Scientist: The target is a bacterial tyrosine specific protein phosphatases domain-containing protein, with this sequence: MPKQRSNSEFMKKNILFYCFLLCVTLLSAQHKATLIHKDANFYKVDDLLYRSEQLVNEDKEVIKSTNIKTIINLRYFTRTGDKKIFTNKEDIHLINHPLLTWRIKAPEIAQTLKLIREQQKKGAVLVHCYHGADRTGIMVAMYRIIYHNWTINEAKQEMLQGPYGYHSVWKNLEALFTEQTVNEVRQHLGIK

The starting minibinder is: MTEEDRLAILSIALDLEDEEDPEKAVKIVKKYMNELSEYFKKLNLTPEELVKEAKKILKKLKKQ

Folding the sequences together gives this model.
């Protein structure tokens, strides 16, 4: 009778295999944003959504390497900055959707998410403000909750603790992470 | 000055942080003061004073 393989070695091999499968499954189930270009605070959120700070001319080549077809600028006081970078030759739709950080509530979130989803029918969307952290952060957080089924706490922690540079002075944004706010956003979007 | 007023002024500073030309910063602020006059008119600040106040608030925040 050939030597039996040790039960300890068989168990170790199977345990390592299942740990590998679990790691692959966890990575597939929870997709954190991928860093694309640190100097622009430029991250891929999913295949159809990117986030960044205000872009500069040097960032054009990075944008060309993506499938981005729409750039949504959330800045209220600098509404035309993207036009200085992207001329009519880049075939990128430039939208200014200006937000006042201290006044963001469920209707503004819903309007922003609706705009993102409509533009995603044409290709990927980049959403940005000045820092890419506060106005952009709350919109991406709510996008995670509604379209990725993240928990409220997971999305909140991505905004507050992620590498994006959130400014803790915005207590009004932190207060939006409630079931009531999420339900109001869903109602404005016409979804359940 | 209320906390909401401070946050509104801070928002201007954060949005204009990369604008190094003070004259351009003032022009940008003037344009939006007419659109948001309910917030900024009652503060009784000139656009130049508003830019200065915003930068002061941002500087204090970054020290924390």
């Amino acid at each position: 009778m050939p030597k039996q393989r040790s039960n300890s070695e068989f168990m170790k091999k199977n345990i390592l295999f299942y740990c590998f499968l679990l790691c692959v499954t966890l990575l597939s189930a929870q997709h954190k944003a991928t860093l694309i270009h640190k100097d622009a605070n430029f991250y891929k959120v999913d295949d159809l959504l990117y986030r960044s700070e205000q872009l500069v001319n040097e960032d054009k080549e990075v944008i060309k390497s993506t499938n981005i077809k729409t750039i949504i600028n959330l800045r209220y006081f600098t509404r035309t900055g993207d036009k200085k970078i992207f001329t009519n030759k880049e075939d990128i739709h430039l939208i200014n959707h200006p937000l006042l950080t201290w006044r963001i509530k469920a209707p503004e979130i819903a309007q922003t998410l609706k705009l993102i989803r409509e533009q995603q029918k044409k290709g990927a969307v980049l959403v940005h403000c000045y820092h890419g952290a506060d106005r952009t952060g709350i919109m991406v957080a709510m996008y995670r909750i509604i379209y990725h089924n993240w928990t409220i706490n997971e999305a909140k922690q991505e905004m507050l603790q992620g590498p994006y540079g959130y400014h803790s002075v915005w207590k009004n944004l932190e207060a939006l992470f409630t079931e009531q706010t999420v339900n109001e956003v869903r109602q404005h979007l016409g979804i359940k | 000055m209320t906390e909401e007023d401070r946050l509104a002024i801070l928002s201007i500073a954060l949005d204009l942080e990369d604008e190094e030309d003070p004259e351009k910063a003032v022009k940008i602020v003037k344009k939006y003061m007419n659109e948001l006059s309910e917030y900024f008119k009652k503060l009784n600040l000139t656009p130049e004073e508003l830019v200065k106040e915003a930068k002061k608030i941002l500087k204090k925040l970054k020290k924390q």

Colleague: All the structures and effects here come from computation, and none is an experimental measurement.

Scientist: Can you help me understand how p.Asp15Gln affects the binder's recognition of the target?

Colleague: Predicted recognition is essentially the same. Asp15, in the binder's first helix, forms a salt bridge with the target's Arg135, hydrogen-bonds to Arg75 through the backbone and rests against Phe77. Neutral glutamine gives these up and only grazes the target's Tyr130, while binder Leu61 picks up target Val169. The contacts don't explain why this costs so little. The starting design remains the current lead.

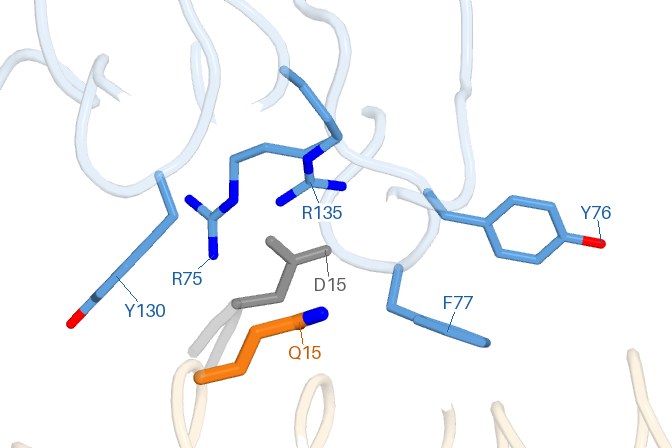
The p.Asp15Gln site with target Arg75, Phe77, Tyr130 and Arg135, showing the old side chain in gray, the new one in orange and target residues in blue. The close-ups each come from a single predicted structure, whose polar contacts are dashed; some don't hold up in repeat predictions, and the text doesn't count them.

Scientist: Which way does affinity move with p.Leu7Ile, p.Tyr32Trp and p.Glu35Lys together?

Colleague: Downward, in the prediction, and the mutant has no reliable pose. Binder Leu7 normally lies against target Trp170. In the second helix, Tyr32 packs on the target's Tyr76, Phe77 and Arg79, and Glu35 pairs with Arg79. Lysine could repel that arginine, and tryptophan lacks tyrosine's hydroxyl, but neither can be blamed alone.

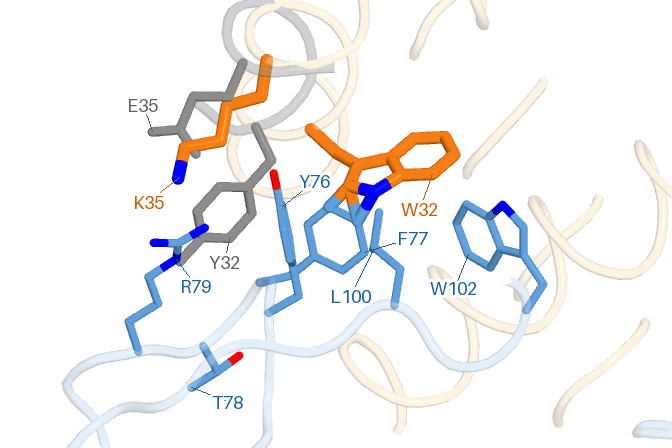
The p.Tyr32Trp and p.Glu35Lys sites with target Tyr76, Phe77 and Arg79.

Scientist: Does p.Asp15Ala hurt binding?

Colleague: Yes, it is predicted to, and the binder's placement becomes uncertain. Alanine cannot pair with the target's Arg135. Since glutamine is tolerated, lost charge is unlikely to be the whole story; a polar side chain of some length may matter.

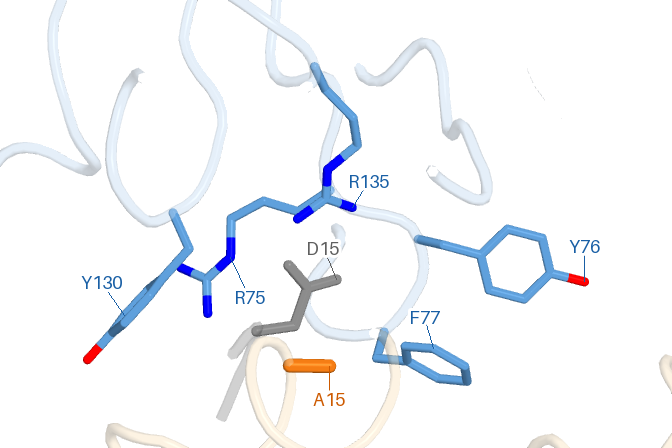
The p.Asp15Ala site with target Arg75, Phe77 and Arg135.

Scientist: What do p.Asp15Leu, p.Glu35Asp and p.Leu36Ile do to recognition?

Colleague: Modelled recognition suffers, with no trustworthy pose. Leucine puts a hydrocarbon where Asp15 meets the target's arginines, and aspartate shortens the reach toward target Arg79. Isoleucine branches closer to the backbone than binder Leu36, which sits against target Phe77 and Leu100. Any of these could contribute.

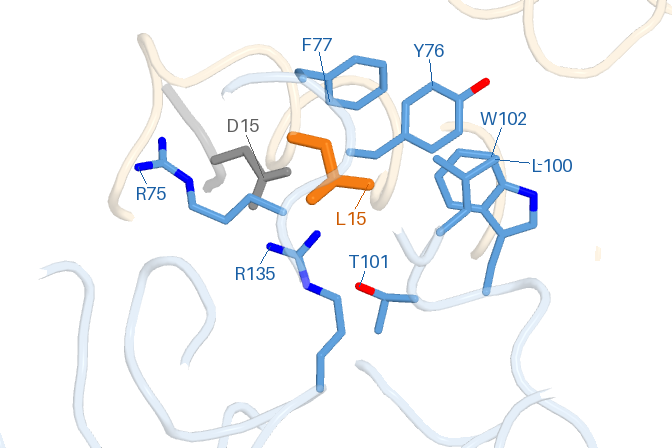
The p.Asp15Leu site with target Arg75, Phe77 and Arg135.

Scientist: Where does affinity go with p.Asp15Trp, p.Tyr32Glu and p.Glu38Trp?

Colleague: Expected affinity falls, and no convincing complex emerges. Binder Glu38 has no lasting target contact to lose. The other mutations put a bulky ring in Asp15's polar site and remove the aromatic ring lying on target Tyr76 and Phe77. Both are plausible causes, and we keep the starting design.

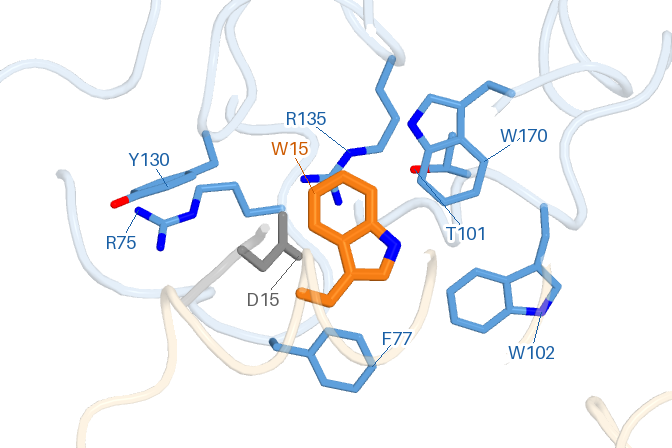
The p.Asp15Trp site with target Arg75, Phe77 and Arg135.

Scientist: Does p.Ala13Gly harm binding?

Colleague: No, predicted binding improves greatly. Neither alanine nor glycine at this first-helix position makes steady contact with the target. Nearby, though, binder Asp15 gains packing and a salt bridge with target Arg75, and binder Leu16 reaches Phe77. Glycine usually destabilises helices, but here removing a methyl group may let the neighbours settle more closely. This mutant becomes the current lead.

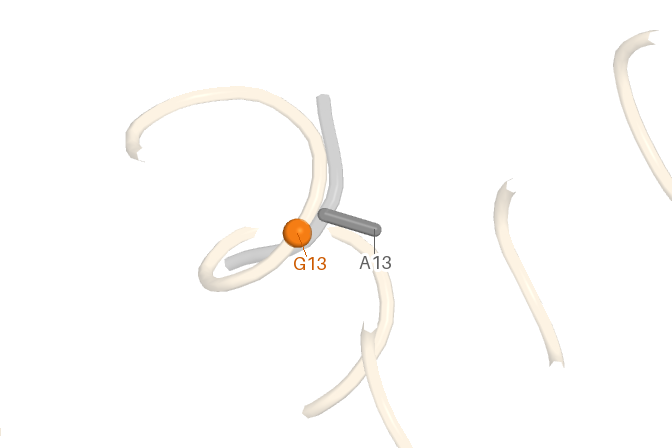
The p.Ala13Gly site, with no target residue near enough to be drawn.

Scientist: How do p.Leu7Trp, p.Asp18Ile and p.Leu36Trp affect recognition?

Colleague: It suffers badly in the prediction, leaving the pose unresolved. In the current lead, Asp18, in the loop between the helices, pairs with target Arg75 and touches Tyr130. Isoleucine cannot make that salt bridge. The tryptophans may also crowd the target, at Trp170 for position 7 and at Tyr76, Phe77 and Leu100 for position 36. These effects can't be separated.

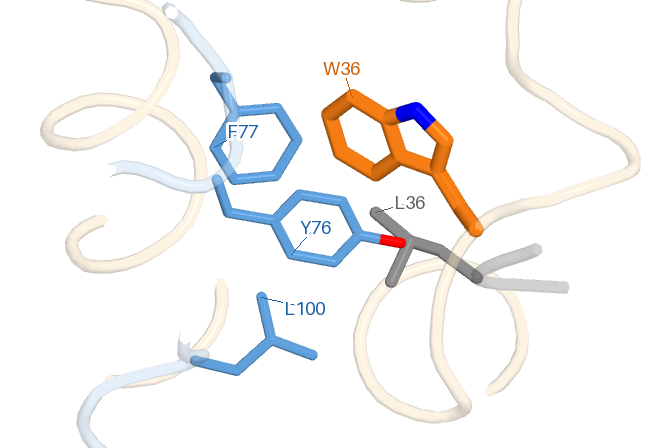
The p.Leu36Trp site, overlaid on the earlier design's pose, with target Tyr76, Phe77 and Leu100.

Scientist: In which direction do p.Ile12Glu, p.Asp15Glu and p.Glu35Asp take affinity?

Colleague: Steeply downward, as computed, with no dependable pose. Binder Ile12 packs on target Phe77, an unpromising neighbour for a charge. The other mutations keep their charge but change their reach, which could upset Asp15's bridges to target Arg75 and Arg135, or Glu35's bonds to Tyr76 and Arg79. No single culprit is established.

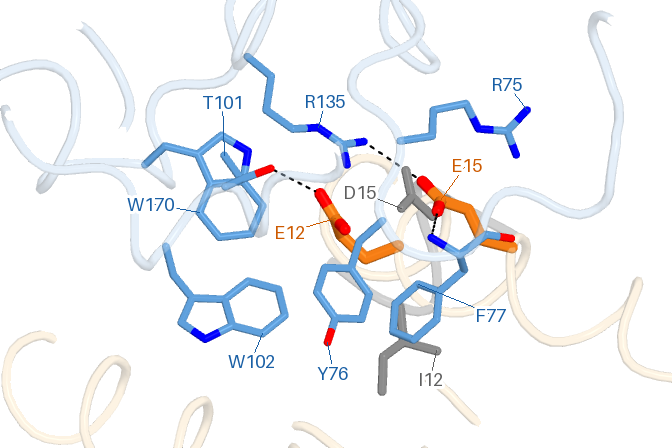
The p.Asp15Glu and p.Ile12Glu sites with target Arg75, Phe77 and Arg135.

Scientist: Is p.Glu4Asp bad for binding?

Colleague: Yes, predicted binding weakens. Glu4, near the start of the first helix, lies against the target's Trp102 and forms a salt bridge with Arg103. Aspartate holds neither contact. It has the same charge but is one methylene shorter, so reach appears to matter.

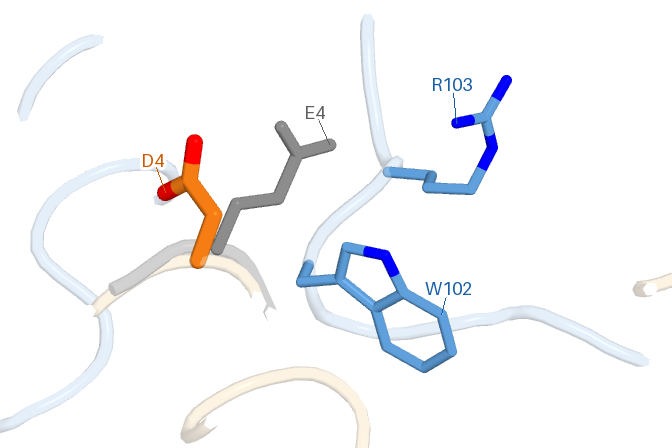
The p.Glu4Asp site with target Trp102 and Arg103.

Scientist: What is the effect of p.Tyr32Met on recognition?

Colleague: Predicted recognition is much poorer. Methionine still touches target Tyr76 and Phe77, but loses tyrosine's packing and hydrogen bond with Arg79. Binder Glu4 also leaves target Trp102, Leu36 leaves Phe77, and Asp15 loses its backbone bond to Thr78. New contacts from binder Ser11 to Trp170 and Leu14 to His131 don't compensate. Tyrosine's rigid ring and polar tip may help seat the whole binder.

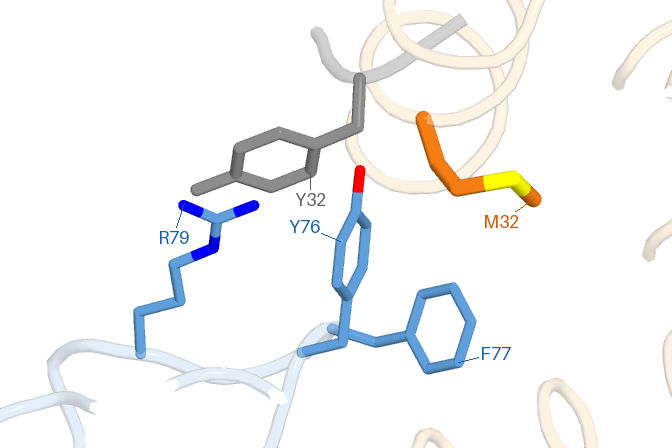
The p.Tyr32Met site with target Tyr76, Phe77 and Arg79.

Scientist: Which way does p.Leu7Ala shift affinity?

Colleague: Downward, according to the model. Alanine still touches the target's Trp170, but binder Glu4 loses its packing on Trp102. A methyl group covers less of an aromatic ring than leucine does, which may loosen this end of the helix. The current lead still carries only p.Ala13Gly.

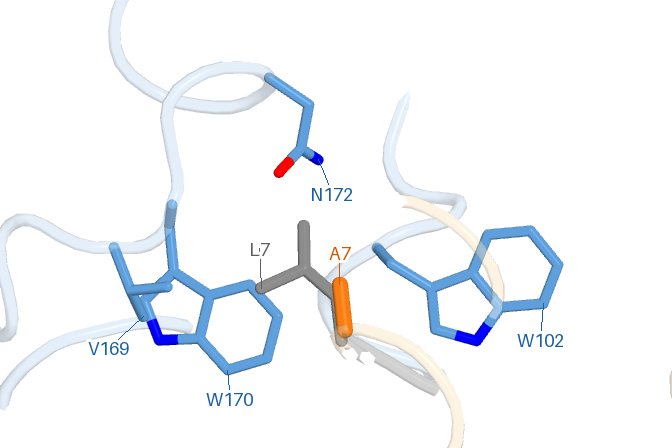
The p.Leu7Ala site with target Trp102, Val169 and Trp170.

Scientist: Does p.Leu14Phe hurt binding?

Colleague: No, it is predicted to help. Leu14, in the first helix, packs only on the target's Trp170. Phenylalanine keeps that contact and adds His131 and His167. Its broad, flat ring probably suits this cluster of aromatic side chains. The mutation joins p.Ala13Gly in the current lead.

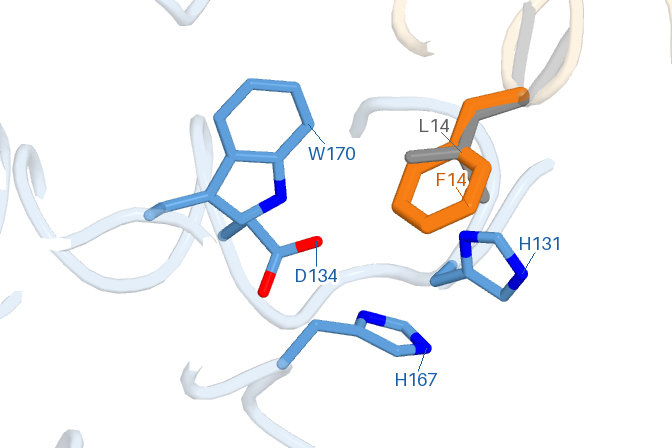
The p.Leu14Phe site with target His131, His167 and Trp170.

Scientist: How does p.Asp15Glu by itself affect recognition?

Colleague: Computed recognition declines. Glutamate keeps a salt bridge to target Arg75, touches Phe77 and hydrogen-bonds to Thr78, but loses Arg135 and the bonds to the backbone of Tyr76 and Phe77. Binder Leu16 leaves Phe77, and Asp18 trades its Arg75 bridge and Tyr130 packing for a hydrogen bond to Tyr130. The longer side chain seems to fit this network poorly, although similarly long glutamine is tolerated in the starting design.

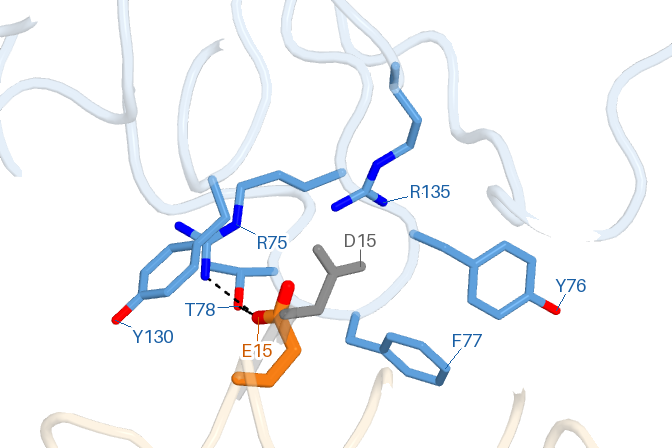
The p.Asp15Glu site with target Arg75, Phe77, Thr78 and Arg135.

Scientist: What happens to affinity with p.Asp15Gly, p.Leu16Asp and p.Glu17Asp?

Colleague: Predicted affinity drops sharply, and the binder adopts a different pose. Gly15 only brushes target Arg75, Phe77 and Thr78. Position 16 leaves Phe77 to touch Arg79 and hydrogen-bond with Thr80. In the binder's loop, Asp17 loses glutamate's packing on target Tyr130 and bond to His131. Together, the mutations seem to remove an anchor that the new contacts cannot replace.

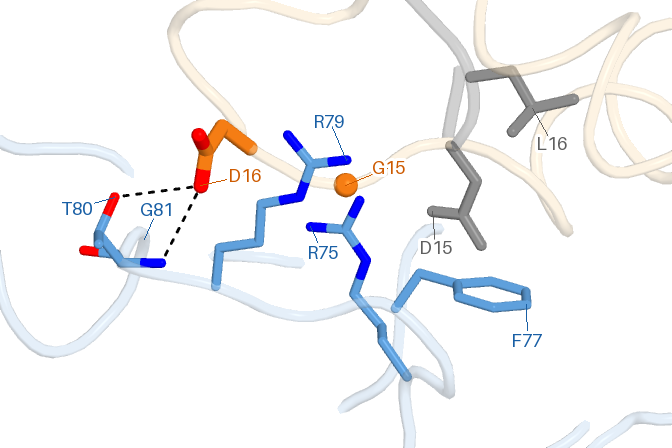
The p.Asp15Gly and p.Leu16Asp sites, with the old binder overlaid on the new pose, beside target Arg75, Phe77, Arg79 and Thr80.

Scientist: Do p.Met33Lys, p.Asn34Asp and p.Tyr39Met impair binding?

Colleague: No, modelled binding improves. All lie in the second helix, where positions 33 and 34 make no steady target contact before or after. Met39 keeps tyrosine's contact with target Trp102 but gives up Arg103. Binder Ser11 and Ile12 now reach target Leu100, and Ser11 hydrogen-bonds to the Trp102 backbone. Meanwhile, binder Asp15 loses its Arg75 salt bridge and Thr78 bond, and Tyr32 its hydrogen bond to Arg79. A small, favorable repositioning is plausible, but no one mutation can be credited. All three enter the current lead.

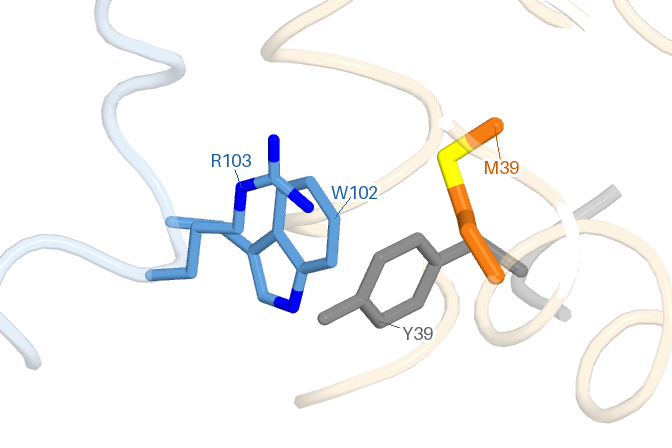
The p.Tyr39Met site with target Trp102 and Arg103.

Scientist: What does p.Leu36Phe do to recognition?

Colleague: It suffers greatly in the prediction. Phenylalanine keeps leucine's contacts with target Tyr76 and Phe77 and adds Leu100, but binder Ile12 loses Leu100. The ring may crowd an already filled site, though that exchange alone hardly explains so large a drop.

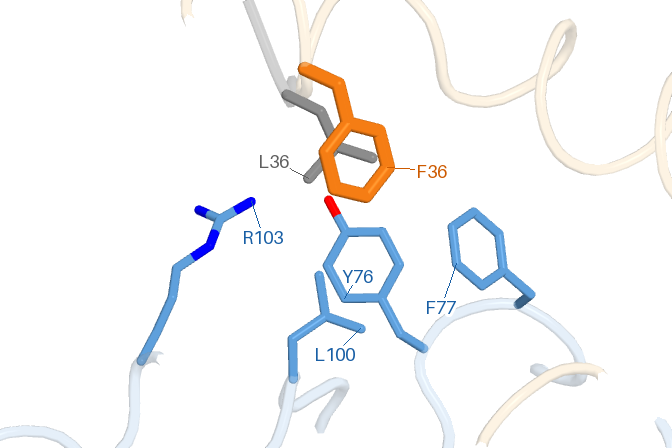
The p.Leu36Phe site with target Tyr76, Phe77 and Leu100.

Scientist: Which direction does affinity take with p.Leu10Phe, p.Asp18Asn and p.Glu35Arg?

Colleague: Far downward, as modelled, and the binder cannot be placed with confidence. Binder Leu10 packs on target Val169 and Trp170, where a ring might not fit. Asparagine removes the charge that pairs with target Arg75, and arginine puts a positive charge by target Arg79. Their individual shares are unknown, and the current lead stands.

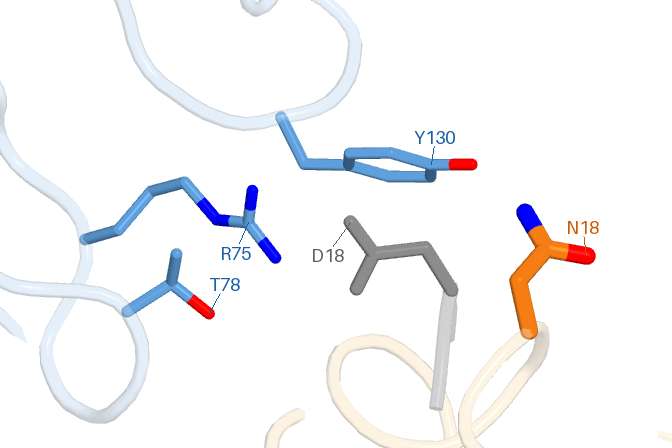
The p.Asp18Asn site, overlaid on the earlier design's pose, with target Arg75, Thr78 and Tyr130.

Scientist: Which design comes out best overall?

Colleague: The one carrying p.Ala13Gly, p.Leu14Phe, p.Met33Lys, p.Asn34Asp and p.Tyr39Met. It has a confidently modelled interface and is predicted to bind far better than the starting design. Its sequence is: MTEEDRLAILSIGFDLEDEEDPEKAVKIVKKYKDELSEMFKKLNLTPEELVKEAKKILKKLKKQ

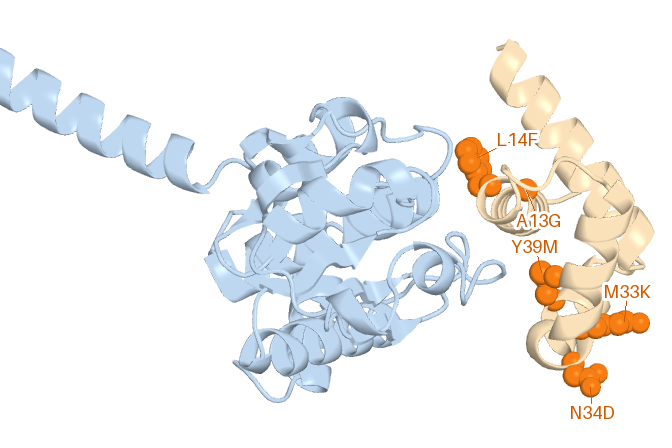
The whole final complex, with the target in pale blue, the binder in pale orange and side chains that differ from the start as orange spheres.

Scientist: So what does this target want from a binder?

Colleague: The predictions favor close hydrophobic packing combined with well-placed acids. In the first helix, Leu7, Leu10 and aromatic Phe14 cover target Trp170, with Phe14 extending to His131 and His167. Binder Ala8, Ser11 and Met39 meet target Trp102. Binder Ile12, Leu16, Ile28, Val29, Tyr32 and Leu36 surround target Phe77, with tyrosine preferred to methionine at 32 and leucine to phenylalanine at 36. Glycine at 13 appears to help indirectly.

Among the polar contacts, they favor Asp15 against target Arg135 and the backbone around Tyr76, and glutamate over aspartate at binder position 4. Binder Glu17 meets target His131, Asp18 pairs with Arg75, and Glu35 with Arg79, though these positions are only changed in combination.

They argue against shrinking Leu7, enlarging Leu36, putting alanine at 15, or assuming that aspartate and glutamate are interchangeable. Positive charge facing the target's arginines also looks risky, on less direct evidence.